Q: How does an antibody grip a largely helical surface where positively charged arginines sit among aromatic rings and methionines? The target is a Mos1 transposase HTH domain-containing protein from Trichonephila.

Target: MEVTRVEQRAYIKIAVLRKRNAMECHSELVEALGNNALPYHTVARWIGMFQQGDEQRSRRPVSVRTDLARAVIEQLMDYIKSHGLH

Starting antibody Fv: VH: EVQLVESGGGLVQPGGSLRLSCAASGYTFTNYLIHWVRQAPGKGLEWVGYNYIQDGYTNYNEKFKGRFTISSDKSKNTAYLQMNSLRAEDTAVYYCSRPGGPVELAYWGQGTLVTVSS VL: DIQMTQSPSSLSASVGDRVTITCRASQAIYDDLAWYQQKPGKAPKLLIYSATSLETGVPSRFSGSGSGTDFTLTISSLQPEDFATYYCQEDASDTLTFGQGTKVEIK

Modelled complex:
């Protein structure tokens, strides 16, 4: 499965629940996805939106499929951990 | 209601300095970026830079690095644009703007005019 | 850096006309494109985000299309309040870039 912008947004939502900040979240996406990673300002924008509770204003999917989003997030986290990154 | 109010514009000599303020209200200030965008008279929109209030991260249009500094004060719910070594071409209305969820520039202030003239 | 080329720079149209404004990115930006309307003395107003999504409160005569590098804002039937300057803006990279603007004037 290819990690898309939808899955990256789901990852960001989970990162907020796990108390990760924008810098940590963006660094993890860049390490896992390289040039496919969302830019910093986009990550920060979505983190701010999730922290504020403005999710209903977004027309982009943020909780499309819980089982799919969880599986993608676990894959990203396993990649990050297996490469010794913090 | 989300509100952004710019202030601090005025007349300044070339080579001078000016600090603009963007007072924010109606939301949790630390949750969102603040962008600065300017518009010279009769010209288009030009992005200056942003600050993510929560962590202080900034990024700038390369054109302005070294002369302009973006910062914020969490206790006052205010973002700042410090402009140094001002030139005539810096004459513009300066806006601050905050993202909405799906877009970066959803909320805008009214703008503040900076005039750099001898 | 991503360059945004907007055309035309200006156009004259009558109430009721169909108006089309284009924006081209120097590289693929997916759907990371917004359209703004600006009237004299006012801040820009968001119309379209994500290339095609209509912002709340914006009349349905406005529509956005395109993906990748070529994008279009369409006003299906121009109204008196639509005479303004329109800007596209990309946010696909770590910077933001606006097109140069399109002034829509009464004929």
């Amino acid at each position: 499965m290819e990690v898309t912008r939808v899955e990256q947004r789901a990852y960001i939502k989970i990162a907020v629940l796990r108390k990760r900040n924008a810098m940590e979240c963006h660094s993890e996406l860049v390490e896992a996805l390289g040039n496919n990673a969302l830019p910093y300002h986009t990550v920060a924008r979505w983190i701010g939106m999730f922290q504020q509770g403005d999710e209903q204003r977004s027309r982009r999917p943020v909780s499309v499929r819980t089982d799919l989003a969880r599986a993608v997030i676990e894959q990203l986290m396993d990649y990050i951990k297996s490469h010794g990154l913090h | 209601e989300v509100q952004l109010v710019e202030s601090g514009g005025g007349l300044v000599q070339p080579g001078g300095s000016l600090r603009l303020s963007c007072a924010a209200s109606g939301y949790t200030f630390t949750n969102y970026l603040i962008h600065w965008v300017r518009q010279a008279p009769g010209k288009g929109l030009e992005w200056v830079g942003y600050n993510y209030i929560q962590d202080g991260y900034t990024n700038y249009n390369e054109k302005f690095k070294g002369r302009f500094t973006i910062s914020s004060d969490k206790s006052k719910n205010t973002a700042y644009l410090q402009m140094n070594s001002l030139r005539a071409e810096d004459t513009a209305v300066y806006y601050c703007s905050r993202p909405g969820g799906p877009v970066e520039l959803a909320y805008w202030g009214q703008g503040t005019l900076v005039t750099v003239s001898s | 850096d991503i360059q945004m080329t907007q055309s035309p720079s200006s156009l004259s149209a009558s109430v009721g006309d169909r108006v089309t404004i284009t924006c081209r990115a120097s590289q693929a930006i997916y759907d990371d494109l917004a359209w703004y309307q600006q009237k004299p003395g006012k801040a820009p107003k968001l119309l379209i985000y994500s290339a095609t999504s209509l912002e709340t409160g914006v009349p349905s005569r406005f529509s956005g299309s395109g993906s990748g590098t070529d994008f279009t804002l369409t006003i299906s039937s121009l109204q008196p309040e639509d005479f303004a300057t329109y800007y596209c803006q990309e946010d696909a990279s770590d910077t933001l870039t606006f097109g140069q603007g399109t002034k829509v004037e009464i004929k």

A: It has to suit both charge and shape. The structures and the effects of each replacement are all computed, not measured. Numbering runs sequentially along each chain, and each mutant is built on the best design so far, the baseline.

Q: Light-chain Asp94, in CDR-L3, hydrogen-bonds to the backbone of target Tyr40. Is aspartate 94 to glutamate a gain or a loss for binding?

A: Seemingly neither; the prediction is a wash, so the baseline stays. The longer acid keeps that bond and reaches target Pro39. Contacts with target Arg57 appear elsewhere, without evident benefit.

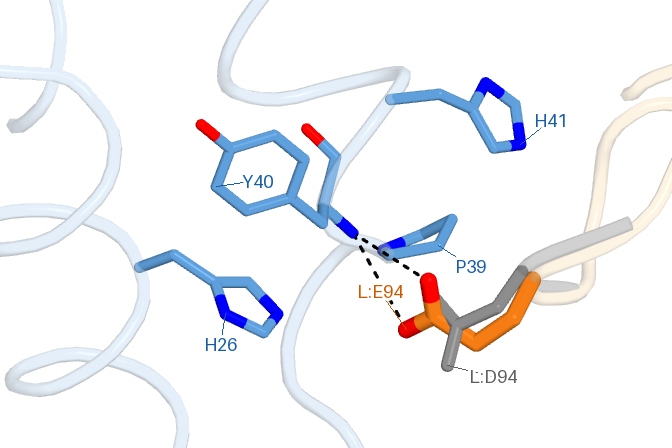
Light-chain aspartate 94 to glutamate, with the old side chain gray, the new one orange, and target residues including Pro39 and Tyr40 blue. Here and below, any dashes link polar atoms that lie close in one sampled model; the description keeps to bonds found in a majority of the models.

Q: Heavy-chain Gln54 hydrogen-bonds to target Gln51, Tyr57 lies against target Tyr40, and Glu104 engages target His41 and Arg45. Take heavy-chain glutamine 54 to tyrosine, tyrosine 57 to asparagine and glutamate 104 to aspartate, plus light-chain leucine 54 to arginine, at a position without steady contact. Do they weaken binding?

A: Yes, they are predicted to. No reliable pose emerges, so the cause is unresolved.

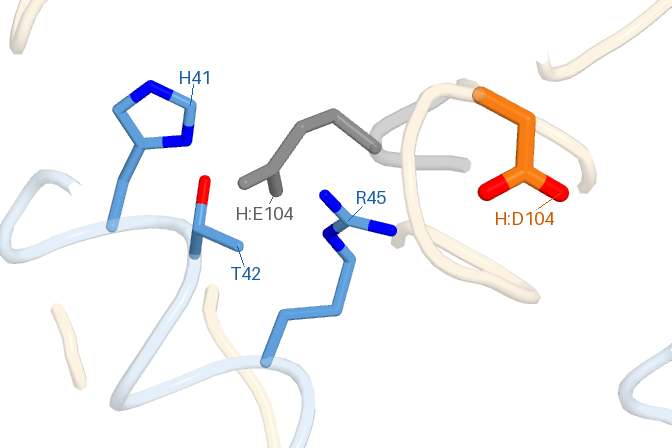
Heavy-chain glutamate 104 to aspartate, overlaid on the baseline pose near target His41 and Arg45.

Q: Describe how heavy-chain glutamine 54 to serine, changing only that CDR-H2 partner of target Gln51, compares with the baseline.

A: It is expected to bind about as the baseline does, and is not kept. Serine makes no steady contact, suggesting the hydrogen bond is worth little.

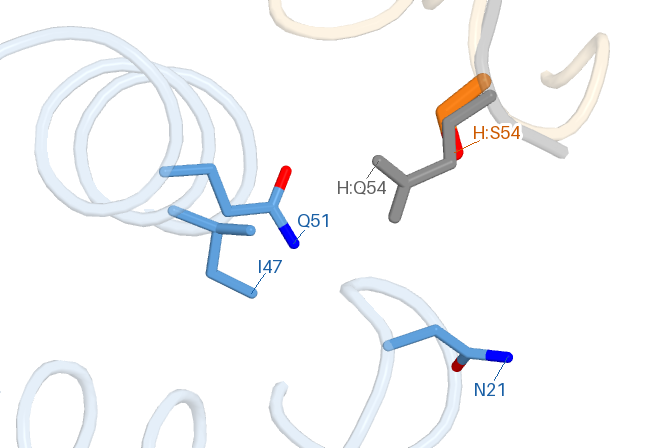
Heavy-chain glutamine 54 to serine, near target Ile47 and Gln51.

Q: In CDR-H3, the Pro102 backbone hydrogen-bonds to target Arg45, and Glu104 forms a salt bridge with it. Rate heavy-chain proline 102 to alanine with glutamate 104 to arginine as positive, negative or null for affinity.

A: Negative, by prediction. The pose is uncertain, but a positive charge beside target Arg45 would plausibly be repelled. The alanine may also contribute.

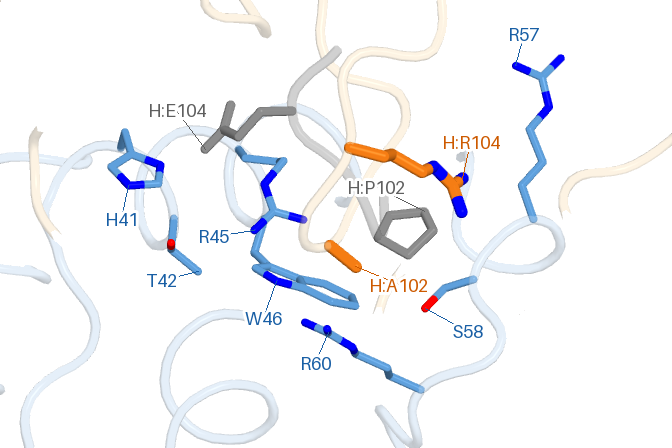
Heavy-chain glutamate 104 to arginine and proline 102 to alanine, overlaid on the baseline pose near target Arg45 and Trp46.

Q: The heavy-chain Gly101 backbone also bonds to target Arg45. Is heavy-chain glycine 101 to asparagine, with glutamine 54 to asparagine, tyrosine 57 to histidine and glutamate 104 to asparagine, a gain or a loss?

A: A predicted gain, and all four enter the baseline. Asn101 rests against target Met49 and hydrogen-bonds to target Gln52, while neighboring Pro102 gains target Trp46 and Met49. His57 still meets target Tyr40, but Asn54 and Asn104 hold no steady contact. The added CDR-H3 packing may explain the gain, though no replacement is isolated.

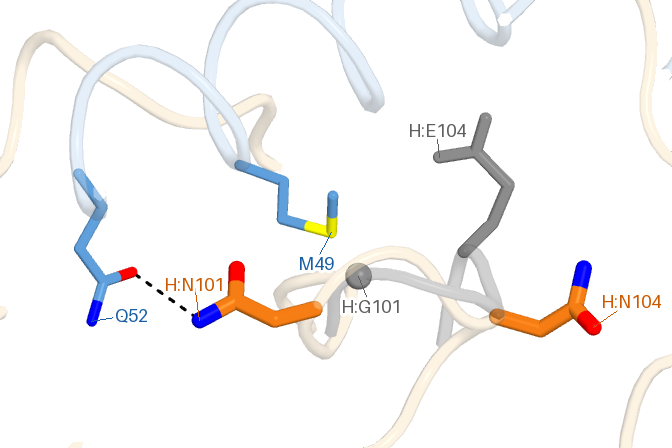
Heavy-chain glycine 101 to asparagine and glutamate 104 to asparagine, with target Met49 and Gln52 and the old binder overlaid on the new pose.

Q: Heavy-chain Tyr52 covers target Ala22 and Ala44, while light-chain Asp31 grazes target Arg9. Does heavy-chain tyrosine 52 to threonine with light-chain aspartate 31 to leucine weaken binding?

A: Yes, predicted binding falls sharply, with no dependable pose. Threonine may be too short to cover those alanines, although the leucine could share the blame.

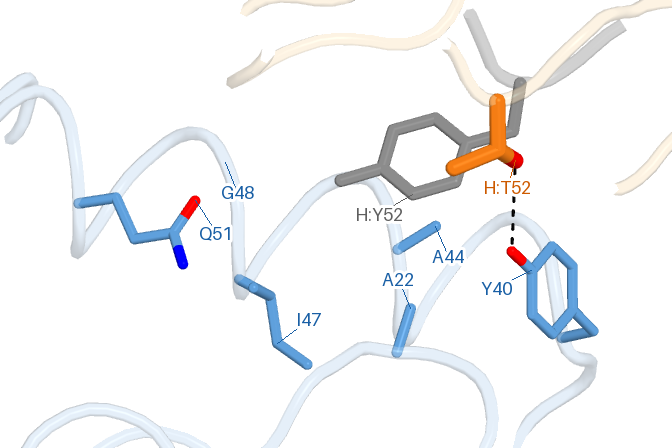
Heavy-chain tyrosine 52 to threonine, near target Ala22 and Ala44.

Q: Heavy-chain Tyr50, in CDR-H2, sits against target His41. Describe how the tyrosine 50 to isoleucine mutant binds.

A: Far more weakly than the baseline, as modelled. Its placement is unclear, but this lone replacement suggests that a branched aliphatic side chain cannot stand in for tyrosine's flat ring against the histidine.

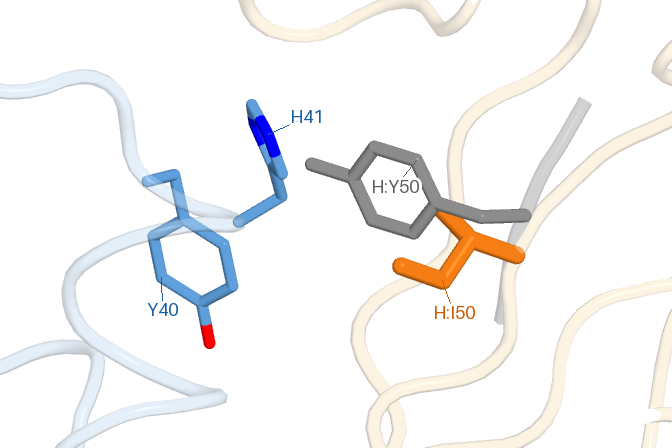
Heavy-chain tyrosine 50 to isoleucine, near target Tyr40 and His41.

Q: Heavy-chain Tyr32 and Asp55 hydrogen-bond to target Gln52 and Tyr40 respectively; light-chain framework Tyr49 has no steady partner. Rate heavy-chain tyrosine 32 to valine, tyrosine 50 to alanine and aspartate 55 to leucine, with light-chain tyrosine 49 to proline.

A: Strongly negative for predicted affinity, with no settled pose. Losing the Tyr50 ring could suffice, but both hydrogen-bonding side chains also go, and proline may distort the framework.

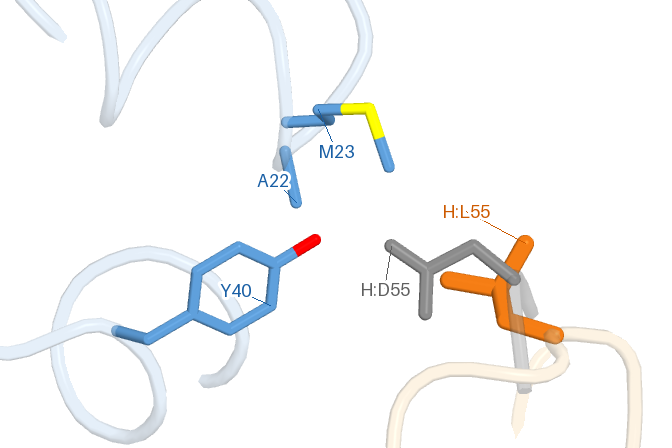
Heavy-chain aspartate 55 to leucine, overlaid on the baseline pose near target Met23 and Tyr40.

Q: Heavy-chain Thr28 brushes target Glu55, and Pro102 nestles against target Trp46 and Met49. Is threonine 28 to tyrosine with proline 102 to glycine a gain or a loss?

A: A computed loss. Tyr28 still only skims target Glu55. Gly102 keeps the backbone bond to target Arg45 but loses proline's packing. That, or a floppier loop, may be responsible.

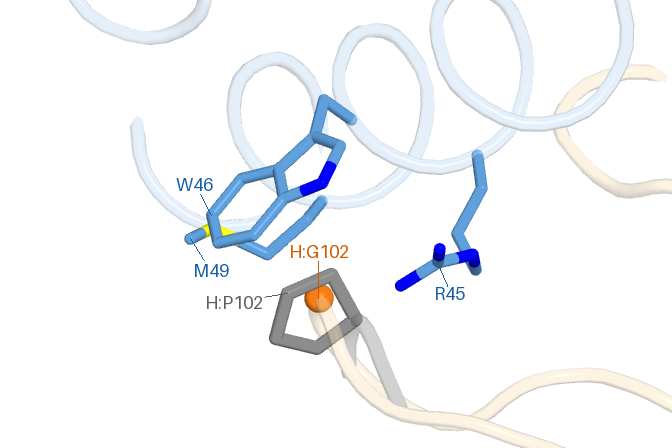
Heavy-chain proline 102 to glycine, near target Arg45, Trp46 and Met49.

Q: Heavy-chain Tyr32 bonds to target Gln52, Tyr52 covers the two target alanines, and Gly100 grazes target Arg45; light-chain Ser50 has no regular partner. Do heavy-chain tyrosine 32 to proline, tyrosine 52 to lysine and glycine 100 to proline, with light-chain serine 50 to leucine, weaken binding?

A: Yes, severely in the prediction, and the pose is unreliable. Lysine's charge may suit the alanines poorly, and the prolines could bend their loops.

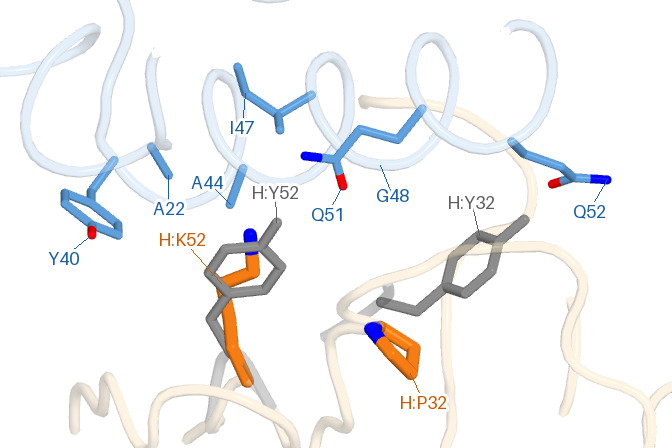
Heavy-chain tyrosine 52 to lysine and tyrosine 32 to proline, overlaid on the baseline pose near target Ala22, Ala44 and Gln52.

Q: Heavy-chain Asn104 makes no lasting contact. Describe how asparagine 104 to glutamate, the starting residue, compares with the baseline.

A: It is predicted to bind more tightly, and becomes the baseline. Glu104 regains its hydrogen bond to target His41 and salt bridge with target Arg45. Heavy-chain Asn31 and Tyr32 add contacts, although Pro102 loses its packing. Charge pairing probably explains the gain, so the earlier improvement apparently comes despite Asn104.

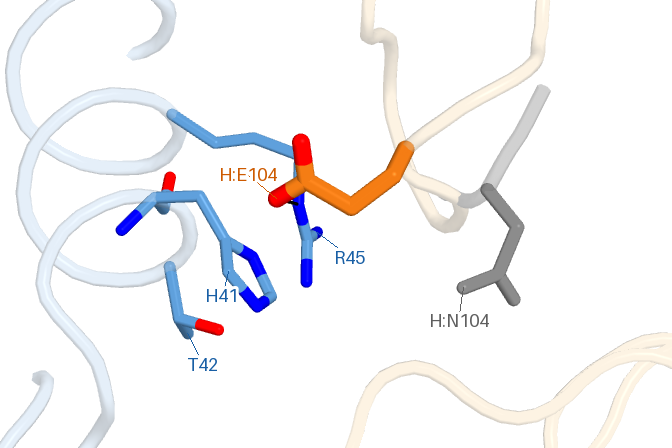
Heavy-chain asparagine 104 to glutamate, near target His41 and Arg45.

Q: Heavy-chain Leu33 and light-chain Leu96 both touch target His41, and light-chain Tyr30 lies against target Arg5. Rate heavy-chain leucine 33 to valine and glutamate 104 to aspartate, with light-chain tyrosine 30 to phenylalanine and leucine 96 to phenylalanine.

A: Strongly negative as computed, with no trustworthy pose. Three neighbors of target His41 change size at once, which may spoil the fit around it.

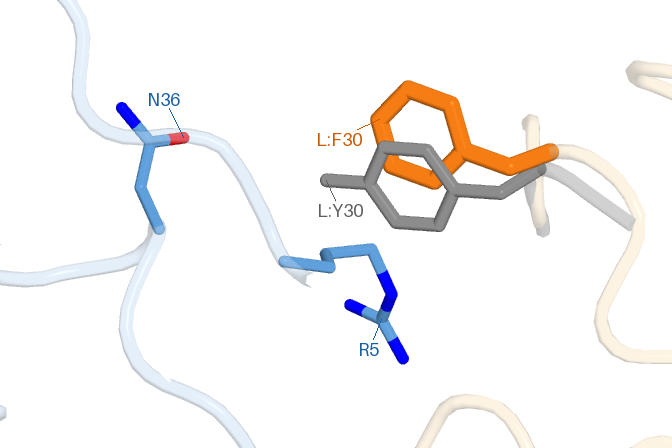
Light-chain tyrosine 30 to phenylalanine, overlaid on the baseline pose near target Arg5 and Asn36.

Q: Heavy-chain Tyr32, in CDR-H1, now covers target Gly48, Met49 and Gln52 and hydrogen-bonds to target Asp54. Is tyrosine 32 to glutamine a gain or a loss?

A: A predicted wash, so tyrosine stays. Glutamine hydrogen-bonds to target Gln52, and heavy-chain Leu33 picks up target Ala44 and Arg45, perhaps offsetting the missing ring.

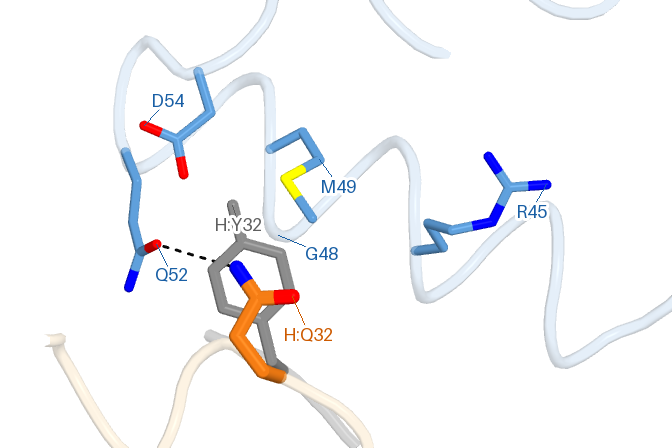
Heavy-chain tyrosine 32 to glutamine, near target Gly48, Met49 and Gln52.

Q: Light-chain Asp32, in CDR-L1, forms a salt bridge with target Arg5. Does aspartate 32 to tyrosine weaken binding?

A: No, modelled binding looks unaffected, and the baseline stands. The ring lies against the arginine, which may compensate for the lost charge pair.

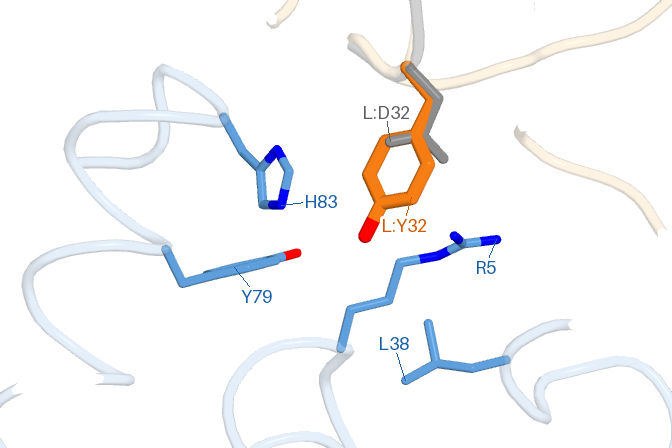
Light-chain aspartate 32 to tyrosine, near target Arg5 and Leu38, with the old binder overlaid on the new pose.

Q: Heavy-chain Asn31 hydrogen-bonds to target Gln52, while Ala106, in CDR-H3, has no consistent contact. Describe how asparagine 31 to valine with alanine 106 to glycine binds.

A: More tightly by prediction, and both join the baseline. Val31 packs against target Gly48 and Gln52. Heavy-chain Tyr32 gains a bond to the target Gly48 backbone, and Pro102 regains target Trp46. Valine may suit the flat surface that glycine leaves on the helix, though Gly106, still without a partner, could help by changing the loop's shape.

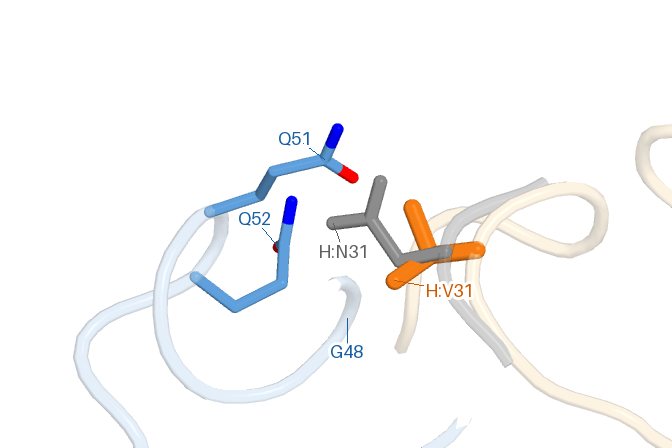
Heavy-chain asparagine 31 to valine, near target Gly48 and Gln52.

Q: Heavy-chain Tyr50 and His57 meet target His41 and Tyr40 respectively; light-chain Tyr30 meets target Arg5, and Asp91 skims the target around His41 and Arg45. Rate heavy-chain tyrosine 50 to glycine and histidine 57 to glutamine, with light-chain tyrosine 30 to arginine and aspartate 91 to asparagine.

A: Strongly negative for expected affinity, and the placement is uncertain. The missing Tyr50 ring is a likely cause, and a more positive light chain may repel the target's arginines.

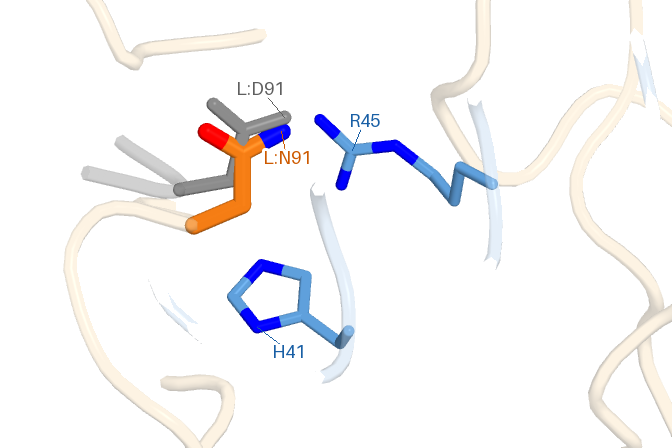
Light-chain aspartate 91 to asparagine, near target His41 and Arg45.

Q: Heavy-chain Tyr32 and Tyr50 and light-chain Asp32 keep their partners, and light-chain Tyr49 now touches target Arg57. Is heavy-chain tyrosine 32 to phenylalanine and tyrosine 50 to asparagine, with light-chain aspartate 32 to leucine and tyrosine 49 to phenylalanine, a gain or a loss?

A: A large predicted loss, without a clear pose. Every mutant lacking Tyr50 fares this way, making it the main suspect.

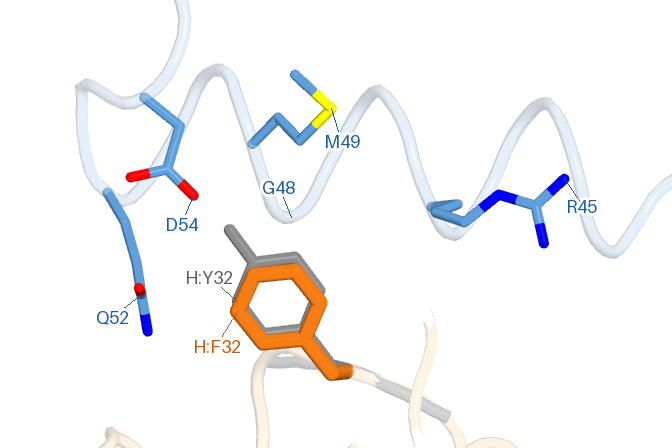
Heavy-chain tyrosine 32 to phenylalanine, near target Gly48, Gln52 and Asp54.

Q: Heavy-chain Asn101 now touches target Met49 and bonds to the target loop at Asp54, Glu55 and Arg57. Heavy-chain Tyr52 still covers the alanines, and light-chain Asp91 and Leu96 border target His41. Do heavy-chain tyrosine 52 to asparagine and asparagine 101 to threonine, with light-chain aspartate 91 to alanine and leucine 96 to lysine, weaken binding?

A: Yes, computed binding drops steeply. With no firm pose the cause stays open, though all three mutants lacking Tyr52 fare far worse.

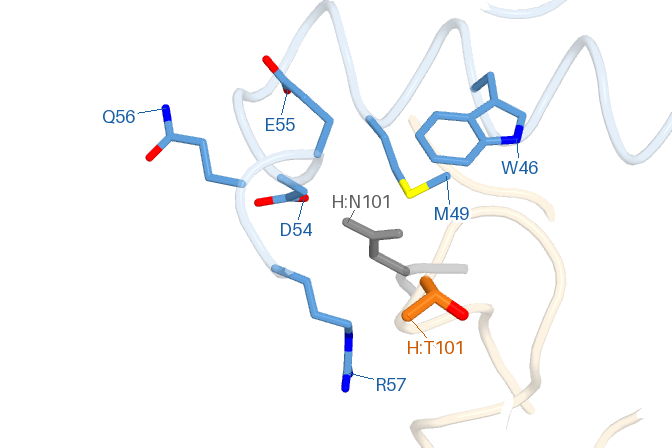
Heavy-chain asparagine 101 to threonine, overlaid on the baseline pose near target Met49, Asp54, Glu55 and Arg57.

Q: Which design is best overall?

A: The one carrying heavy-chain Val31, Asn54, His57, Asn101 and Gly106, with Glu104 restored and the light chain unchanged. It is predicted to bind far better than the start, through a confidently modelled interface.

Final Fv: VH: EVQLVESGGGLVQPGGSLRLSCAASGYTFTVYLIHWVRQAPGKGLEWVGYNYINDGHTNYNEKFKGRFTISSDKSKNTAYLQMNSLRAEDTAVYYCSRPGNPVELGYWGQGTLVTVSS VL: DIQMTQSPSSLSASVGDRVTITCRASQAIYDDLAWYQQKPGKAPKLLIYSATSLETGVPSRFSGSGSGTDFTLTISSLQPEDFATYYCQEDASDTLTFGQGTKVEIK

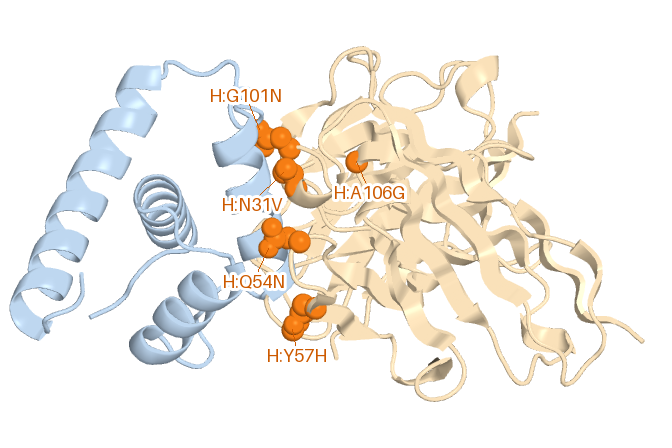
The final complex, with the target pale blue, the binder pale orange and side chains that differ from the start as orange spheres.

Q: What does this target want from a binder?

A: The predictions favor enclosing target His41 with heavy-chain Tyr50 and Leu33 and light-chain Leu96, and pairing target Arg45 with heavy-chain Glu104. Single replacements support Tyr50 and Glu104. Evidence from combined replacements also favors, on the heavy chain, a ring at 52 over the target alanines, asparagine at 101 for hydrogen bonds, proline at 102 and a small hydrophobic residue at 31. Heavy-chain 54 and position 32 of either chain tolerate some change. The predictions argue against losing either Tyr50 or Tyr52, shortening or neutralizing Glu104, and placing positive charge beside the target's arginines.